# An antibody Fv against a ClbS/DfsB family four-helix bundle protein

The covered surface combines helices bearing histidines and aromatic rings with loops bearing lysine and arginine. It belongs to a ClbS/DfsB family four-helix bundle protein from an Anaerolineaceae bacterium.

Target sequence: MMENQMTTREILLENLNETVSQLLETCQGIRDPNSLVYEGWTVKDVLSHLTFWHESFARNTSDLVNGSKPKPLRGKYSLLNERCFAEFRPLTMEEVITRFKKAHAVIQKNILDDTLKLIPYRVGSRDYPPDEHLKIVNDHIKEHTNDIKKVFPGLK

Starting Fv: VH: EVQLQQSGPELVKPGASVKISCKASGYTFTYYDYNWVKQSPEKSLEWIGEMEFDPPDITYNQNFKAKATLTVDQSSSTAYMQLKSLTSEDSAVYYCARVKVTSPGNRDDGLAVWGTGTTVTVSS VL: DIQMTQSPASLSASVGATVTITCRTSENINKRLAWYQQRQGKSPQLLVYAADKLEDGVPSRFSGSGSGTQYSLKINSLQSEDVARYYCQHYYIFPATFGGGTQLEIK

This is the structural model for those sequences.
Amino acid sequence: MMENQMTTREILLENLNETVSQLLETCQGIRDPNSLVYEGWTVKDVLSHLTFWHESFARNTSDLVNGSKPKPLRGKYSLLNERCFAEFRPLTMEEVITRFKKAHAVIQKNILDDTLKLIPYRVGSRDYPPDEHLKIVNDHIKEHTNDIKKVFPGLK
Amino acid sequence: EVQLQQSGPELVKPGASVKISCKASGYTFTYYDYNWVKQSPEKSLEWIGEMEFDPPDITYNQNFKAKATLTVDQSSSTAYMQLKSLTSEDSAVYYCARVKVTSPGNRDDGLAVWGTGTTVTVSS
Amino acid sequence: DIQMTQSPASLSASVGATVTITCRTSENINKRLAWYQQRQGKSPQLLVYAADKLEDGVPSRFSGSGSGTQYSLKINSLQSEDVARYYCQHYYIFPATFGGGTQLEIK
């Protein structure tokens, strides 16, 4: 039986899966999701921020795999954060978690497709190869997860 | 005290490259987005590009995509801009600047802190 | 790209006067606009952000206003230290373009 080697993209996806698992475990361990992580940002707001970007990644990737033209997010980060919170603050924490999990499942379904060469990120920025995009998303989620853990040191 | 200290003036020949540094002090480096701006001898300002951290991204003005490369070294809290294939039209003062942030969740993209400026002179 | 039309290009006024600098944009920028002051030989400094919010430490004689596609910087009770070049900038979308600048002088 020949031993299968994982590709770089498969390794990066596995790393992202672990990072996502840590984020969700951390968020589900929070008793009050309205507790602050940053000034003006609750735990739910942080997860909403990550969900907003995860849904963009999922959508752009899925569109490319299906032969459609993706519509990446447009604007500087302060504008995009404003739009995110307008959309997500009316949702419950459970609804936000559900949307995040759905977005992640779409990424898992599509990101290993060999037709993916460059994935758009934001209008005006460069496009990213799948490997680099996975690293950016992983590091972004990991950084926010660590910040939540710093505010709630009883979580492990 | 928030500061952005840039590397000193550069006198270079056409076709050369330069790498301008912008060292941040007095704050957490990744809380901010770092912009680069060109000021011509005629005093016009052009936005070159920006390094953002939440989420991480690099965005260039299309006019500078072939000219400039933005990088960072987080361990030294230093942003860099490399300019390549220099011509006399690249002679300018180059600034780094960071956006206004009062906390990770409370930011405005106005350029609240500007670096000291780096004069690049391309001799013919 | 969003075009930024700043006027006037130069302005001369007496100490104590009130002056207004305008910035028109080619599309609605939703108040994502900053004003900068650059004194000769110095780096630019932020005066106003979000169209109408005064940066900490900026004298209250400066004010910003506007919405949509038209914005203004107003300087009341002009002082000799206000001799500088002034720029508007949008930060609504990329590229975050600047206005052409206004040189302010004292008569």

All structures and effects here come from comparing computer predictions, and none is measured. Numbering runs sequentially along each chain rather than by an antibody scheme. Binder residues are marked heavy or light, and each mutant is built on the incumbent, the best design so far.

## The heavy chain's CDR-H3 and CDR-H1

Q: Heavy D109 rests against target K76 and hydrogen-bonds to target S78. Is heavy D109I expected to enhance or reduce affinity?

A: It is expected to reduce it, and the incumbent stays. The mutant has no reliable placement on the target. Isoleucine lacks both a hydrogen-bonding side chain and a charge to complement the lysine, which may explain the loss.

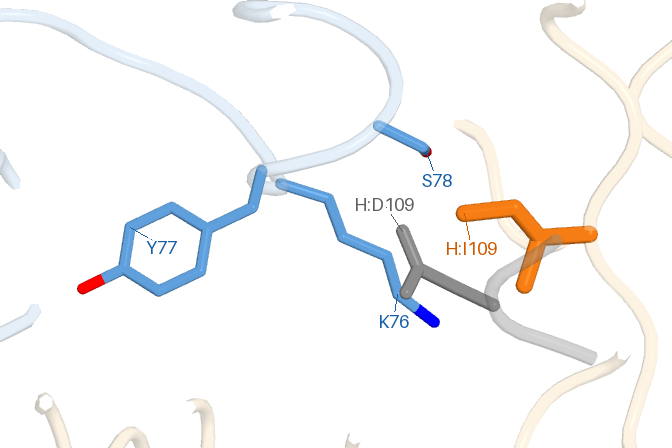
Heavy D109I beside target K76, Y77 and S78, with the old side chain gray, the new one orange and target residues blue. Here and below, any dashes link polar atoms that lie close in one sampled model; the text follows the consensus of the predictions, so the two can differ.

Q: Heavy D33 only grazes target Y77. What is the net effect of heavy D33E on binding?

A: A predicted net loss, so the swap is dropped. The model finds no convincing complex. Since the charge is unchanged, glutamate's extra length may be the difficulty.

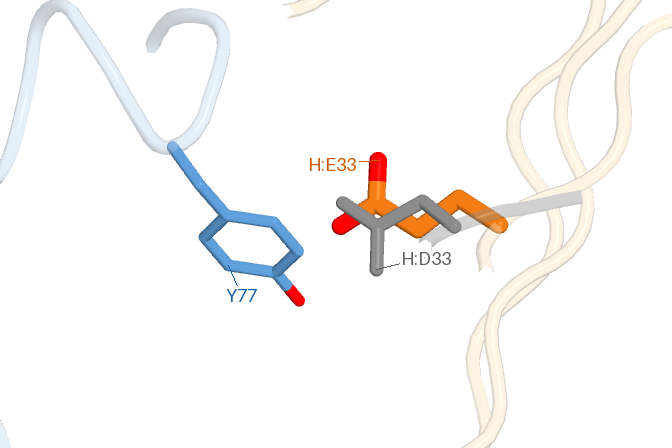
Heavy D33E beside target Y77.

Q: Heavy T30 has no lasting contact with the target. Does heavy T30V weaken or strengthen binding?

A: It strengthens predicted binding, and this mutant becomes the incumbent. Valine makes no lasting contact either. Heavy P104 now leans on target W41, while heavy G105 loses its backbone hydrogen bond to that residue and light R32 leaves target L79. The benefit may be indirect, as these contacts do not clearly explain it.

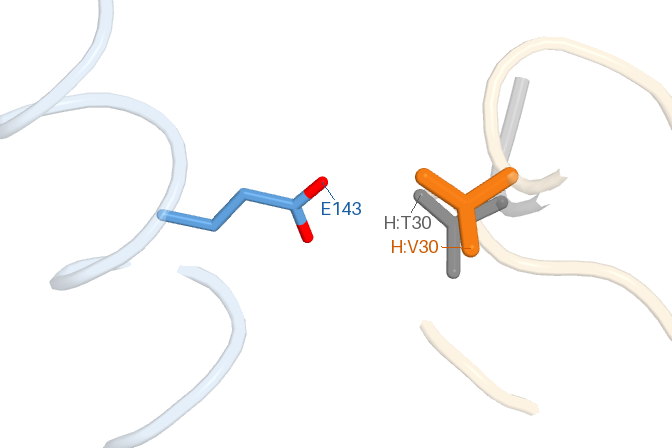
Heavy T30V with target E143.

Q: Heavy P104 now lies against target W41. Is heavy P104W expected to enhance or reduce affinity?

A: It is expected to reduce it sharply, and proline stays. No dependable binding arrangement emerges. Tryptophan may be too bulky here, and it also removes proline's restraint on the loop.

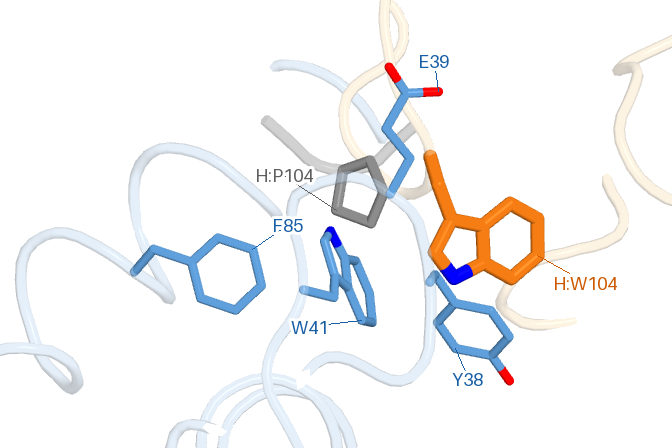
Heavy P104W laid onto the incumbent's pose, with target Y38, E39, W41 and F85.

## The acidic side chains of CDR-H2

Q: Heavy E50 forms a salt bridge with target K76. What is the net effect of heavy E50P?

A: A large net loss in predicted binding, so the incumbent stands. The mutant cannot be placed with confidence. Proline removes the charge pair and may also distort the backbone.

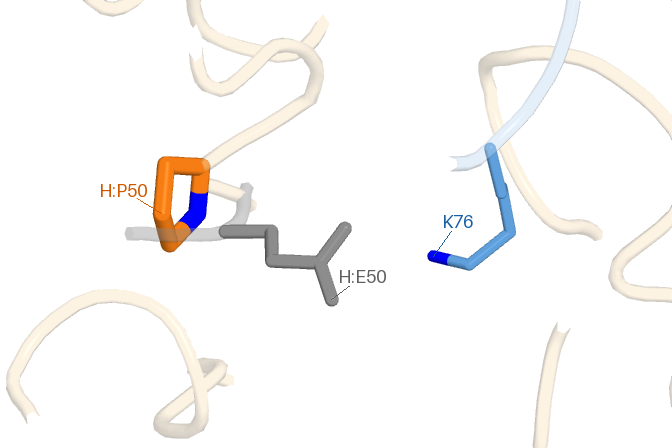
Heavy E50P laid onto the incumbent's pose, with target K76.

Q: Heavy D57 touches target Y121, forms a salt bridge with target R122 and hydrogen-bonds to target Y128. Does heavy D57Y weaken or strengthen binding?

A: It greatly weakens modelled binding and is discarded. The complex becomes uncertain, probably because a large neutral ring cannot stand in for a compact acid beside the arginine.

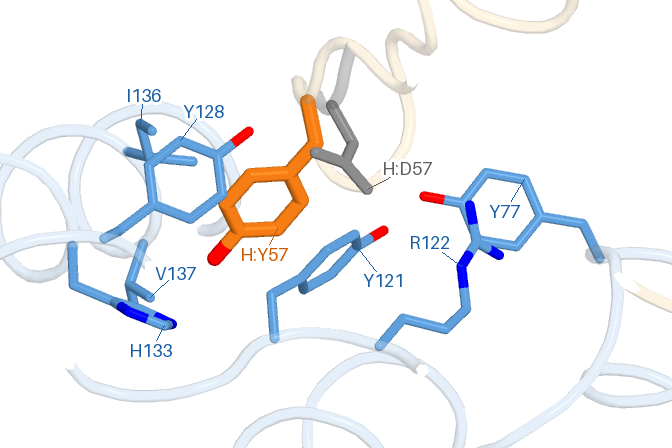
Heavy D57Y among target residues including Y121, R122 and Y128.

## CDR-H1 and the nonpolar side chains of CDR-H2

Q: Heavy F29 makes no persistent target contact. Is heavy F29R expected to enhance or reduce affinity?

A: It is expected to enhance it, and the swap joins heavy T30V in the incumbent. Arginine just brushes target D147. Heavy P104 gains contact with target H144, heavy D109 hydrogen-bonds to the backbone of target S78, and light R32 returns to target L79, though heavy R107 leaves target S78. A long cationic side chain near an acid plausibly helps, as may the shifts elsewhere.

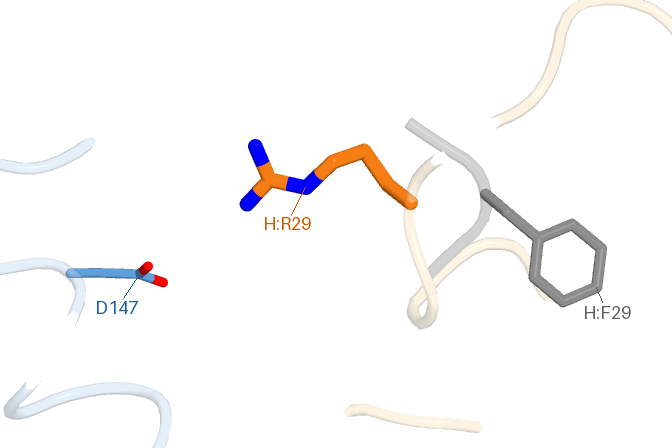
Heavy F29R beside target D147.

Q: Heavy I58 only skims target S125, R126 and Y128. What is the net effect of heavy I58L?

A: A net gain in computed binding, and the swap is carried forward. Leucine settles against target R126, their backbones hydrogen-bond, and a backbone hydrogen bond links it to target Y128. Light Y91 loses its packing against target K76. Moving the side chain's branch away from the backbone may let this segment fit the target loop more closely.

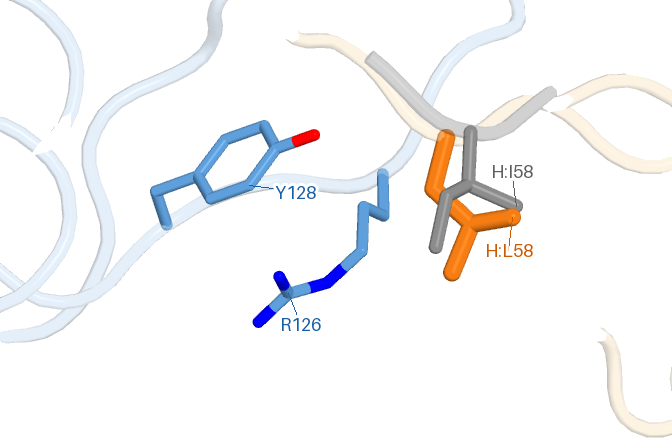
Heavy I58L beside target R126 and Y128.

Q: Heavy P55 nestles among target W53, Y77, Y121 and H140, with a backbone hydrogen bond to target Y77. Does heavy P55Y weaken or strengthen binding?

A: It is predicted to weaken binding severely, so proline remains. No trustworthy pose is found. This ring-lined pocket probably suits a small, rigid residue and has no room for tyrosine.

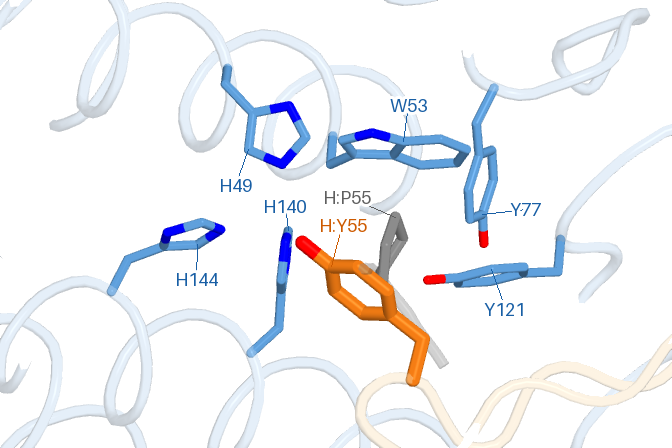
Heavy P55Y laid onto the incumbent's pose, with target residues including W53, Y77, Y121 and H140.

## Along the target from R74 to S78

Q: Heavy D109 touches target K76 and now hydrogen-bonds to both the side chain and backbone of target S78. Is heavy D109T expected to enhance or reduce affinity?

A: It is expected to reduce it greatly, and aspartate stays. Threonine holds no stable contact. CDR-H2 gains some contacts and loses others, including the bond from heavy L58 to target Y128. Like isoleucine, threonine is neutral and branched near the backbone, suggesting that aspartate's charge or shape matters.

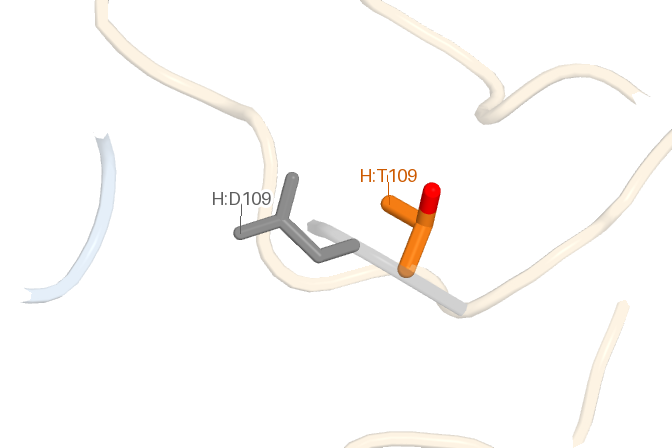
Heavy D109T, with the old binder laid onto the new pose and no target residue near enough to draw.

Q: Heavy R107 leans on target Y77. What is the net effect of heavy R107L?

A: A large predicted loss in binding, leaving the incumbent unchanged. Leucine meets target S78 instead, and light Y91 regains target K76. However, heavy D54 loses its bond to target H49, heavy P56 leaves target I136, and heavy L58 loses its bond to target Y128. Arginine may help hold an orientation that suits CDR-H2.

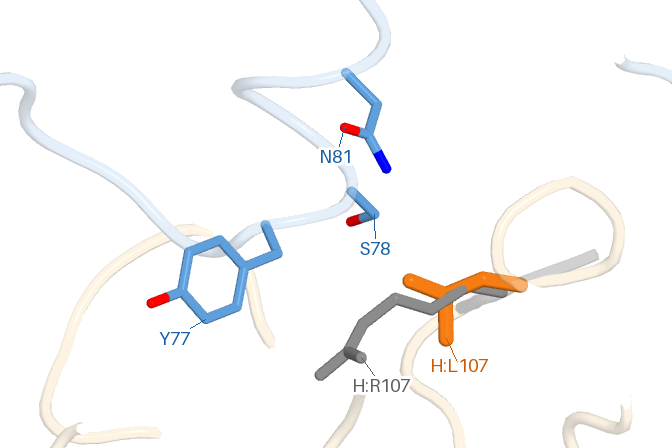
Heavy R107L beside target Y77, S78 and N81.

Q: Light I93 sits against target R74. Does light I93K weaken or strengthen binding?

A: It greatly weakens predicted binding and is not kept. Lysine finds no lasting partner. Heavy Y31 replaces heavy P104 against target H144, heavy T59 trades target S125 for target R122, and heavy R107 leaves target Y77. Lost packing and repulsion between positive charges are likely causes.

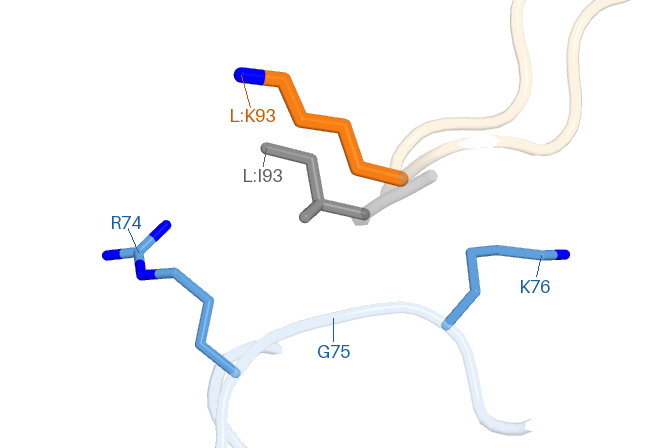
Light I93K beside target R74, G75 and K76.

## The target's histidine cluster and E39 loop

Q: Heavy D54 hydrogen-bonds to target H49, H140 and H144. Is heavy D54P expected to enhance or reduce affinity?

A: A steep reduction is expected, and the incumbent holds. The model cannot position the mutant reliably. Proline's side chain cannot accept these bonds, and it may bend the loop unfavorably beside heavy P55 and P56.

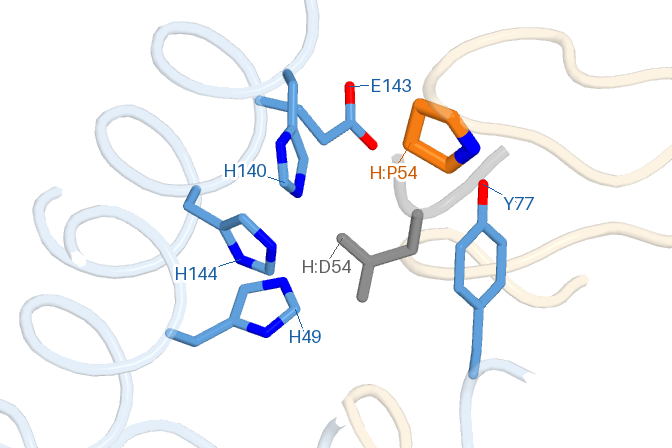
Heavy D54P among target residues including H49, H140 and H144.

Q: Heavy N106 has only glancing contact with target E39. What is the net effect of heavy N106Y?

A: A large net loss in modelled binding, so asparagine stays. Tyrosine makes no consistent contact, and the contacts do not account for so large a drop.

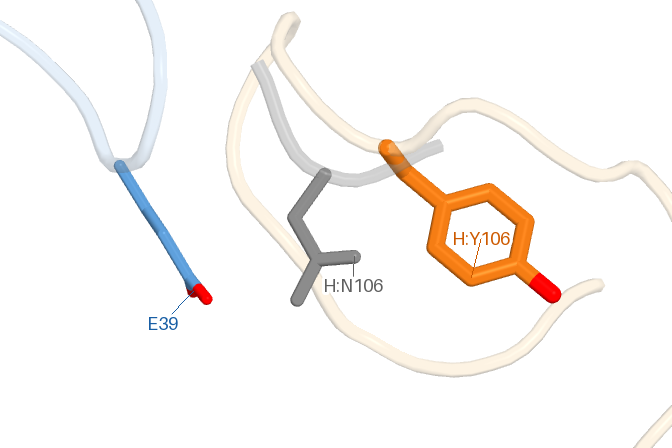
Heavy N106Y with target E39.

## CDR-L3 beside target K76

Q: Light Y91 lightly brushes target K76 and S78. Does light Y91D weaken or strengthen binding?

A: It weakens predicted binding sharply and is dropped. The aspartate does contact target K76, and heavy T59 and Y60 gain contacts around target R122 and G124. But heavy D109 loses target K76 and its bond to the backbone of target S78, while heavy R29 loses the salt bridge it makes with target D147 in the incumbent. The added acid may compete with heavy D109 for the lysine.

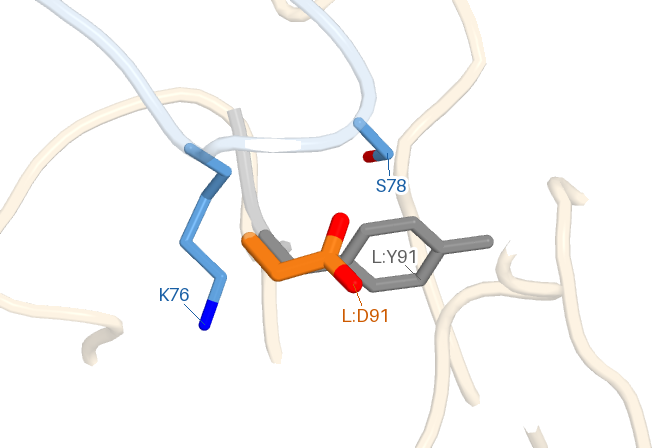
Light Y91D beside target K76 and S78.

## The whole interface

The best design carries heavy F29R, T30V and I58L. It is predicted to bind far better than the starting Fv, and its interface is modelled with confidence.

Final Fv: VH: EVQLQQSGPELVKPGASVKISCKASGYTRVYYDYNWVKQSPEKSLEWIGEMEFDPPDLTYNQNFKAKATLTVDQSSSTAYMQLKSLTSEDSAVYYCARVKVTSPGNRDDGLAVWGTGTTVTVSS VL: DIQMTQSPASLSASVGATVTITCRTSENINKRLAWYQQRQGKSPQLLVYAADKLEDGVPSRFSGSGSGTQYSLKINSLQSEDVARYYCQHYYIFPATFGGGTQLEIK

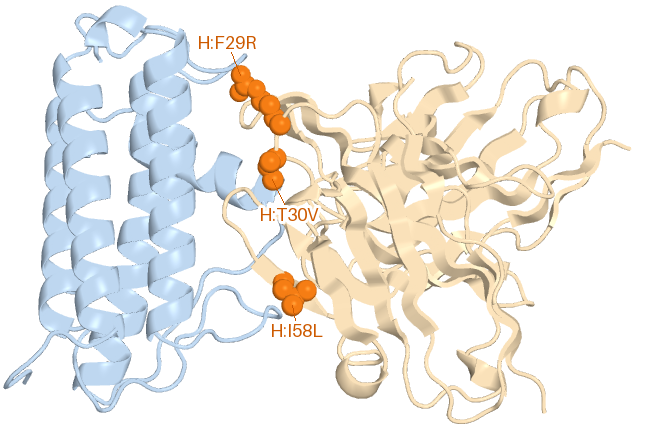
The final complex, with the target pale blue, the binder pale orange and side chains that differ from the start as orange spheres.

The predictions favor an interface centered on CDR-H2. Acids at heavy 50, 54 and 57 meet target K76, the histidines and target R122 respectively, while compact heavy P55 fills the aromatic pocket. In CDR-H3 they favor proline at heavy 104, asparagine at heavy 106, arginine at heavy 107 and aspartate at heavy 109. Nonpolar light I93 suits target R74.

The predicted gains come at positions that start with little or no contact: arginine at heavy 29 near target D147, valine at heavy 30, and leucine at heavy 58 against target R126. Sparse contact does not guarantee freedom, as heavy 33, heavy 106 and light 91 show. The predictions argue against removing the contacting acids, replacing small loop residues with bulky aromatics, placing a positive charge beside target R74, or adding an acid at light 91 beside target K76.